The target is a bacterial protein of the polyketide cyclase / dehydrase and lipid transport family.

Target sequence: MTDIVTVTENGRYRLHLERRLHHNCDEVWRVLRRLHPECVGTGMACRARPPNLLEYACGEIVLRWDITSDGHSRSVLRFSHCCPSRQDGIEEMGWWLTELDVLGELLDGVNVTDFRRRAEDMIDRCRRAFE

Starting minibinder: GRQTLVLPKSNARLRIRAYEKVRERFGAENVPVLRVQDNTGELAGTTTVWGEFRKMSRKKFFREIRILLVEVMQEMAANGEDLD

Here is the predicted structure of the unmutated complex.
């Protein structure tokens, strides 16, 4: 598992998260699309190449998911997100780490509870890590 | 302000149920109006109307939607309902 946070010279915060899943790309794609509905509107662009790529922009922010095969009934889910500031980046990291854990739990058929509280706890952990 | 989200018919039951929960939680006047794309007319006009997110940013809205989608998915599965 390689979850990486980098800071660019311009103070932007780049998040790269990865999950190794015991599900093929089509299964992961199906759950991903249930959680991330297509968005239509001014300033939004969406690119989808099922079952491997979902990318969309909201203003200056681009969100990207890549799903690649890792053998039979296995895949690697990669998420990337670029934030304008360090403070935003800490909250986004805590939030997205939790969202990816939840995605994996849904795939595994695990009952998900306390999503919001788990995200808030993870944000606090991320804040302490950057103190 | 009022926002209209255009969603593919796929997963419509799930998304409508989750959106109804968002409306109940935050008040109908504070969330976008959900519209389901008509799959019988793939080019049928669905109007996307973007309004003002005065009480809820776009980012927060989609996060609240995902939280409720997880809850609804689990409820529908427990009841034997089709997610698609």
């Amino acid at each position: 598992m390689t979850d990486i946070v980098t800071v660019t010279e311009n103070g932007r915060y780049r998040l790269h998260l990865e999950r190794r899943l015991h599900h093929n790309c089509d299964e992961v794609w199906r759950v991903l699309r249930r959680l991330h509905p297509e968005c239509v509107g001014t300033g939004m662009a969406c690119r989808a190449r099922p079952p491997n790529l979902l990318e969309y922009a909201c203003g200056e922010i681009v969100l990207r998911w890549d799903i690649t095969s890792d053998g039979h009934s296995r895949s690697v889910l990669r998420f990337s997100h670029c934030c304008p500031s360090r403070q935003d980046g800490i909250e986004e990291m805590g939030w997205w780490l939790t969202e990816l854990d939840v995605l994996g739990e849904l795939l595994d058929g695990v009952n998900v509870t306390d999503f919001r509280r788990r995200a808030e706890d993870m944000i606090d952990r991320c804040r302490r890590a950057f103190e | 302000g009022r926002q209209t989200l255009v969603l593919p018919k796929s997963n419509a039951r799930l998304r409508i149920r989750a959106y109804e929960k968002v409306r109940e939680r935050f008040g109908a006047e504070n969330v976008p109006v959900l519209r389901v794309q008509d799959n019988t007319g793939e080019l049928a006009g669905t109007t996307t109307v973007w309004g003002e997110f005065r009480k809820m940013s776009r980012k927060k809205f989609f996060r609240e939607i995902r939280i409720l989608l997880v809850e609804v998915m689990q409820e529908m599965a427990a009841n034997g309902e089709d997610l698609d």

Every structure and binding effect described here is a computational prediction rather than a measurement.

## Candidate 1

Does P8A/W50F/R63M/Q74E disrupt the binder's association with the target? Yes, the predicted association is weaker, and the starting design remains the running best. On the binder's second helix, Met63 still rests against target Trp95 but cannot make Arg63's salt bridge to Glu92. Glu74 keeps Gln74's contacts, while Ala8 and Phe50 contribute little. The lost bridge is a plausible cause, though the whole pose also shifts.

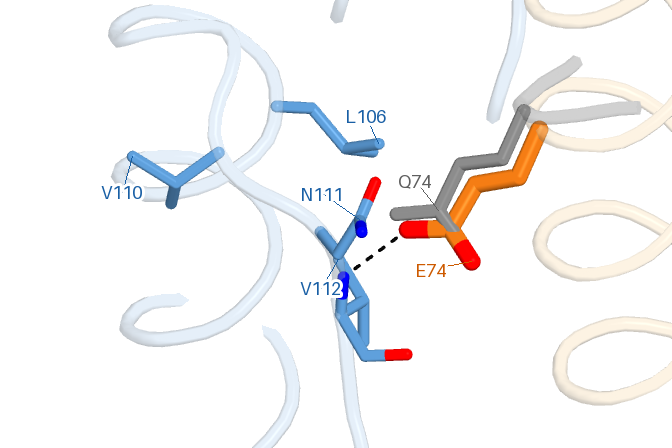
Q74E beside target Leu106, Val110, Asn111 and Val112, with the old side chain gray, the new one orange and target residues blue. These views use one predicted model apiece and draw its polar contacts as dashes; the description keeps to bonds found in a majority of the models.

## Candidate 2

How should R63F/V70F rank against the running best in binding the target? Far below it, by prediction. The binder gives up Arg63's salt bridge and Val70, which nestles among target Val102, Leu106, Val112 and Phe115. Phenylalanine may be too bulky for that hydrophobic pocket, but no reliable pose emerges to confirm this.

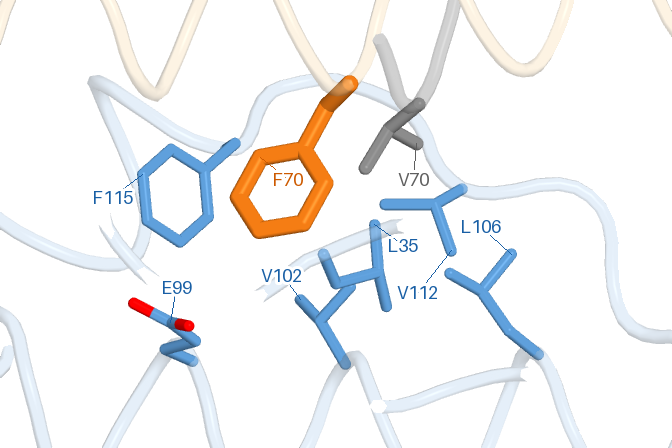
V70F among target Leu35, Val102, Leu106, Val112 and Phe115.

## Candidate 3

Does V22L/D82S help or hurt? It helps predicted binding and becomes the running best. Neither binder position, 22 in the first helix or 82 in a loop, touches the target steadily before or after. Binder Lys59 gains packing against target Glu92 while binder Arg15 loses contacts, which offers no clear explanation.

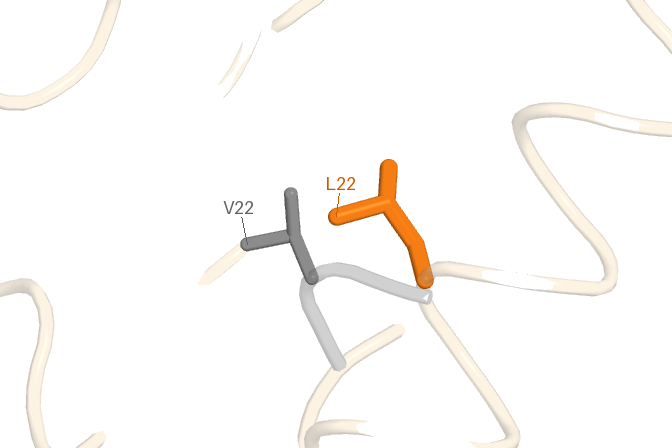
V22L, with no target residue near enough to draw.

## Candidate 4

What is the expected binding outcome of N11E/A77K? Probably improved binding, so both substitutions carry forward. In the binder's first helix, Asn11's hydrogen bond to target Arg34 gives way to packing and a salt bridge from Glu11. Binder Lys77 only grazes target Gly109. An acid suits this arginine-rich stretch of the target, although neither substitution is tested alone.

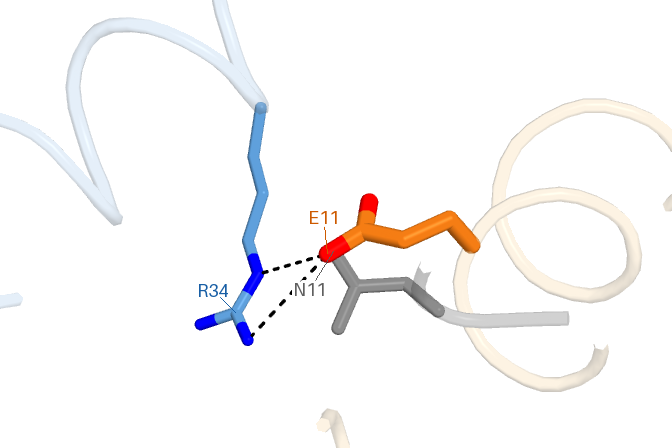
N11E beside target Arg34.

## Candidate 5

Does T47I disrupt association with the target? No, the predicted association is about the same, and the running best stands. Thr47, on the binder's third strand, just brushes target Val40, and isoleucine makes no lasting contact. The added hydrophobic surface apparently finds nothing to cover.

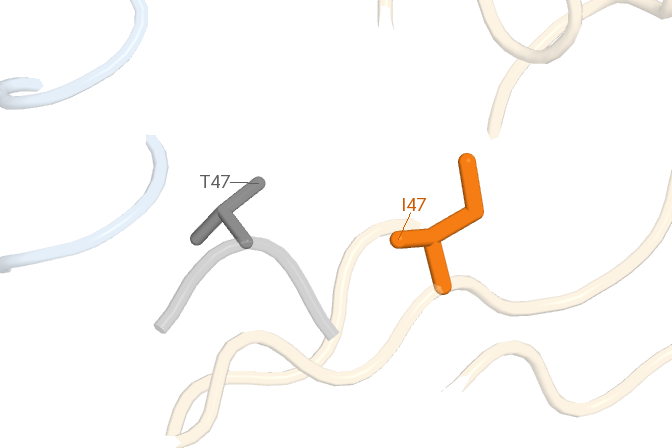
T47I, with the old binder laid onto the new pose and no target residue near enough to draw.

## Candidate 6

Where should L69D/V70I rank against the running best? Far below it in predicted binding. Binder Leu69 lies against target Leu35, a contact that aspartate loses. Binder Ile70 stays in the pocket but trades target Val102 for Leu35. A charge beside a hydrophobic patch could be costly, as could an extra carbon in a snug pocket, and this pair cannot separate the two.

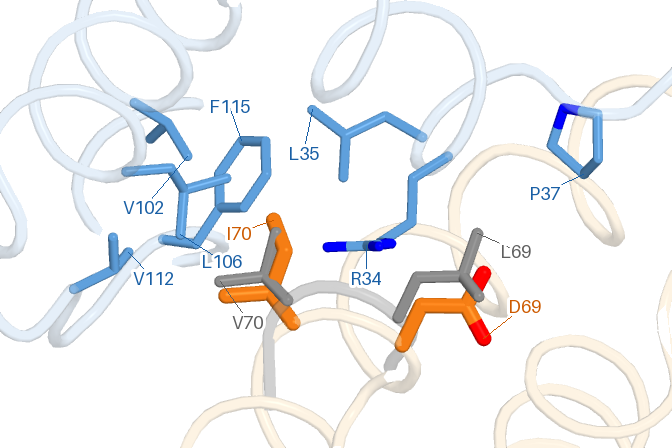
L69D/V70I near target Leu35, Pro37, Val102, Leu106, Val112 and Phe115.

## Candidate 7

Does E64R help or hurt? It hurts predicted binding and is dropped. Glu64, on the binder's second helix, forms a salt bridge with target Arg116, whereas Arg64 sets one positive charge beside another. Since this substitution comes alone, it is good evidence that the position prefers an acid to a base.

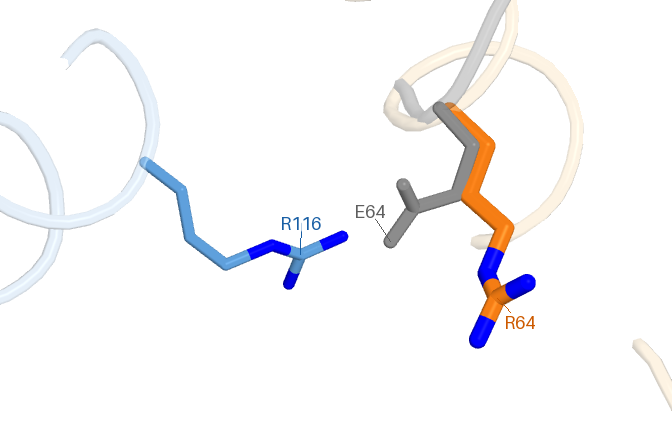
E64R beside target Arg116.

## Candidate 8

What binding outcome is expected of R15M? Probably improved binding, making this the running best. By now Arg15, in the binder's first helix, only skims target Arg33, Arg34 and Pro37. Methionine settles against Pro37, and binder Thr4 gains backbone hydrogen bonding to target Thr42. The likely benefit is a nonpolar partner for the proline ring and one less positive charge near two arginines. The gain comes even though binder Glu11 loses its bridge to Arg34.

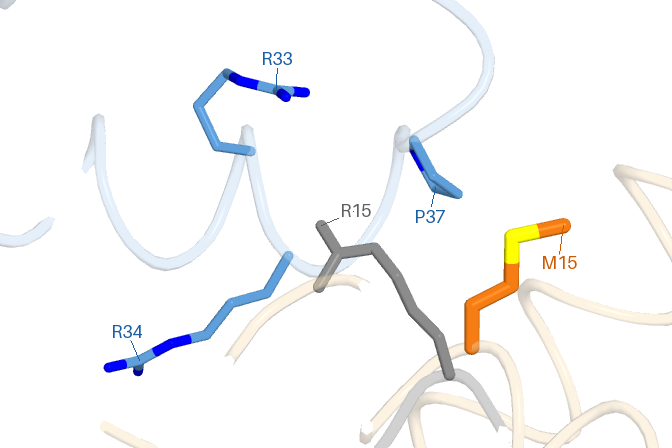
R15M near target Arg33, Arg34 and Pro37.

## Candidate 9

Does G1D/I65L disrupt association with the target? No, the modelled association is essentially unaffected, and the pair is not kept. The binder's first residue has no regular target contact in either form. Leu65, on its second helix, comes just within reach of target Pro37, seemingly too lightly to matter.

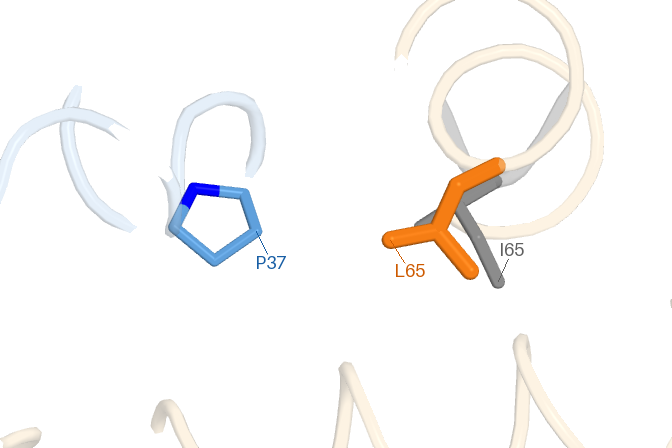
I65L near target Pro37.

## Candidate 10

How should L14I/G51V/K55G/L68D rank against the running best? Above it in predicted binding, so all four carry forward. Binder Ile14 leans on target Arg34 as leucine did, and the other three positions stay out of steady contact. Elsewhere, binder Gln3 gains a hydrogen bond to the backbone of target Glu38, and binder Arg58 moves from Glu38 and Met44 to Tyr56. The effect may be indirect, and no one substitution can take the credit.

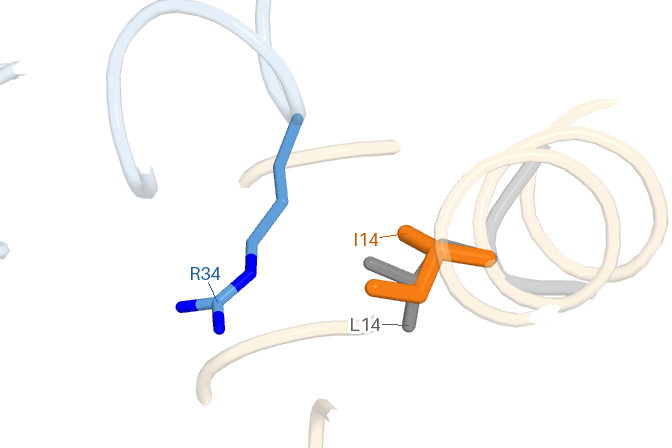
L14I beside target Arg34.

## Candidate 11

Does M15F help or hurt? Neither, according to the prediction, so methionine stays. Binder Phe15 covers target Pro37 as Met15 does, suggesting that either nonpolar side chain serves. Binder Arg58 lets go of target Tyr56 with no evident net cost.

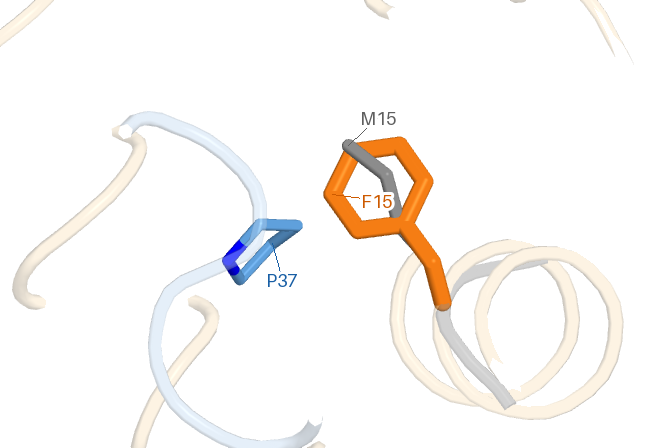
M15F beside target Pro37.

## Candidate 12

What is the expected binding outcome of R58V/L69F/V70G/K77R? Probably greatly diminished binding, and the running best holds. All four lie on the binder's second helix. Val58 loses target Tyr56, Phe69 adds Arg34 to its contacts with Leu35 and Pro37, and Arg77 gains a hydrogen bond to the backbone of Leu106. Gly70, lacking a side chain, all but vacates the hydrophobic pocket. That cavity, together with glycine's poor fit to a helix, is the likeliest cause.

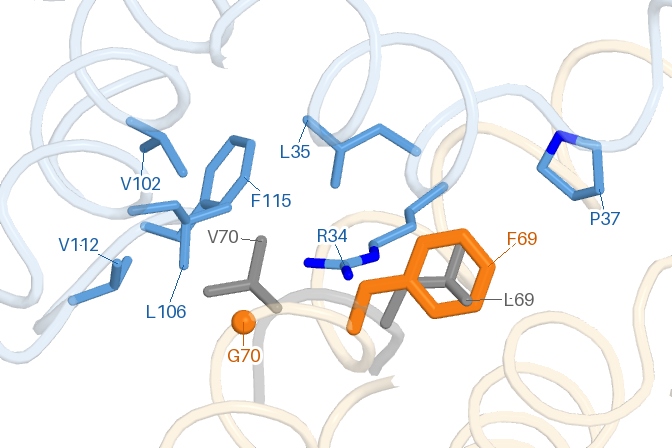
L69F/V70G near target Arg34, Leu35, Pro37, Val102, Leu106, Val112 and Phe115.

## Candidate 13

Does E11D/M15F/R25Y/L69A disrupt association with the target? No, the computed association barely changes, and none of these is adopted. Binder Asp11 bridges both target Arg33 and Arg34, where Glu11 currently bridges only Arg33, and Phe15 keeps Pro37 covered. Binder Tyr25 replaces a like-charge encounter with target Arg116 by packing, while Ala69 gives up most of leucine's contact with Leu35 and Pro37. Gains and losses may cancel, or each may be small.

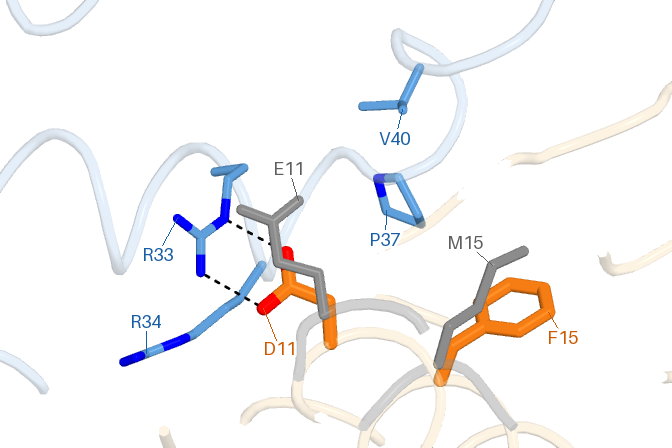
E11D/M15F near target Arg33, Arg34, Pro37 and Val40.

## Candidate 14

Where should I14L/L69A rank against the running best? Level with it in predicted binding, so nothing carries forward. Restored binder Leu14 meets target Arg34 just as isoleucine does. Binder Ala69 loses target Leu35 and Pro37, yet is tolerated again. Lost packing at 69 therefore seems insufficient to explain candidate 6, leaving aspartate's charge or the change at 70 as better suspects.

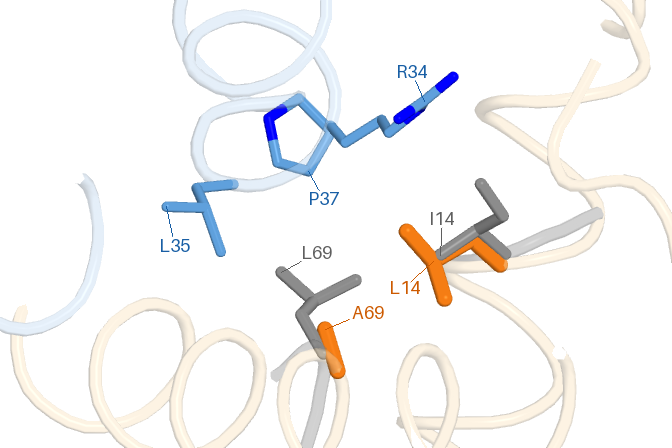
I14L/L69A near target Arg34, Leu35 and Pro37.

## Candidate 15

Does E11I/I14V/R58N/K59Q help or hurt? It hurts predicted binding severely and is discarded. The binder loses the charges that pair Glu11 with target Arg33 and Lys59 with target Glu92. It also shortens the side chains that meet target Arg34 and Tyr56. Removing two salt bridges together could be responsible, but without a trustworthy pose the new contacts are unknown.

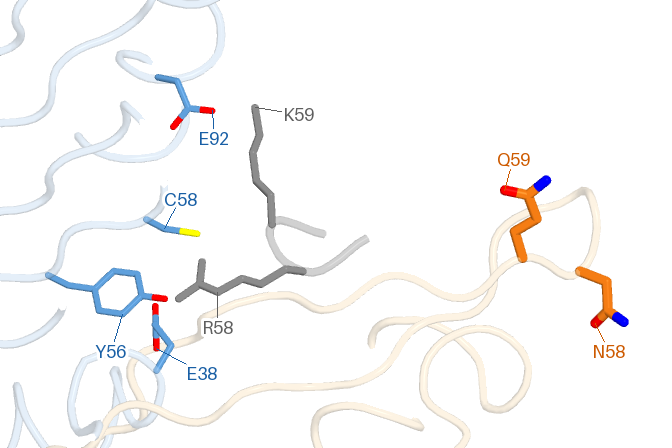
R58N/K59Q near target Glu38, Tyr56, Cys58 and Glu92, with the variant laid onto the earlier design's pose.

## Candidate 16

What binding outcome is expected of L7E/D84I? Probably diminished binding, so the running best stands. On the binder's first strand, Glu7 keeps target Val40 but loses Pro37 and bridges to Arg33, while binder Glu11 switches to Arg34. At the binder's tail, Ile84 exchanges aspartate's bridge to target Arg34 for packing against Glu27 and Leu107. The new bridge may merely reshuffle partners while Pro37 loses hydrophobic cover, though either substitution could be at fault.

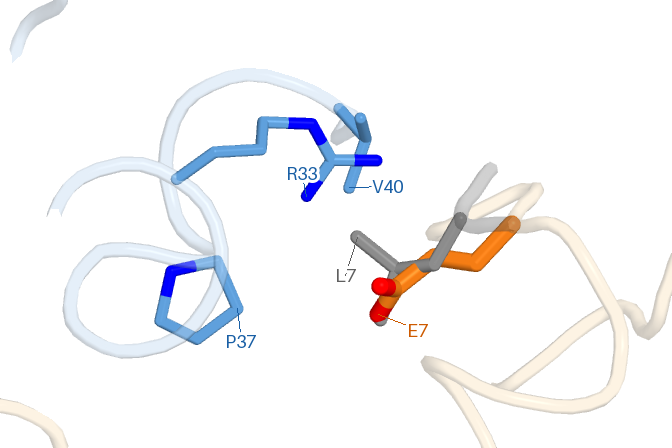
L7E near target Arg33, Pro37 and Val40.

## What the target asks of a binder

The best design overall is candidate 10, which carries N11E/L14I/R15M/V22L/G51V/K55G/L68D/A77K/D82S. It is predicted to bind far better than the start, with a confidently modelled interface.

Final sequence: GRQTLVLPKSEARIMIRAYEKLRERFGAENVPVLRVQDNTGELAGTTTVWVEFRGMSRKKFFREIRIDLVEVMQEMKANGESLD

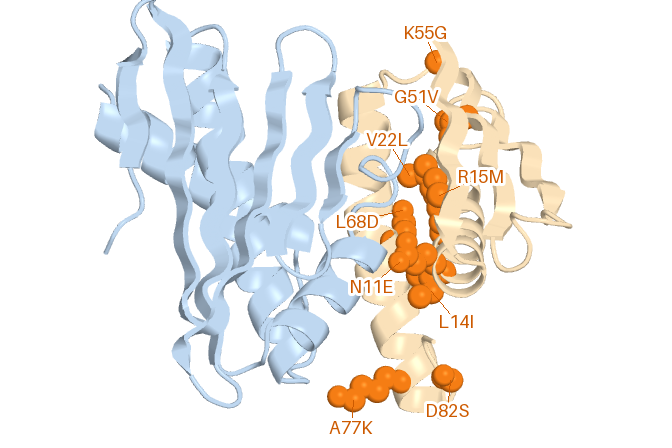
The final complex, with the target pale blue, the binder pale orange and side chains that differ from the start as orange spheres.

The predictions favor a second helix that seats Val70 among target Val102, Leu106, Val112 and Phe115, supported by binder Ile67, Met73 and Gln74. Every candidate that replaces Val70 fares far worse, though always with other substitutions present. Around this core, the models favor complementary charges: binder Glu64 against target Arg116, Lys59 and Arg63 against Glu92, and Arg66, never varied, against Glu38 and Glu99.

Near target Arg33 and Arg34, the favored binder has an acid at 11, Asp84, and leucine or isoleucine at 14. Target Pro37 is best met by nonpolar side chains, namely binder Leu5, Leu7 and methionine or phenylalanine at 15. Binder position 69 tolerates alanine in place of leucine.

The predictions argue most directly against arginine at binder positions 15 and 64, where it faces the target's own arginines. With less certainty, they discourage resizing Val70, placing acids at 7 or 69, and stripping the charges from 11, 59, 63 or 84.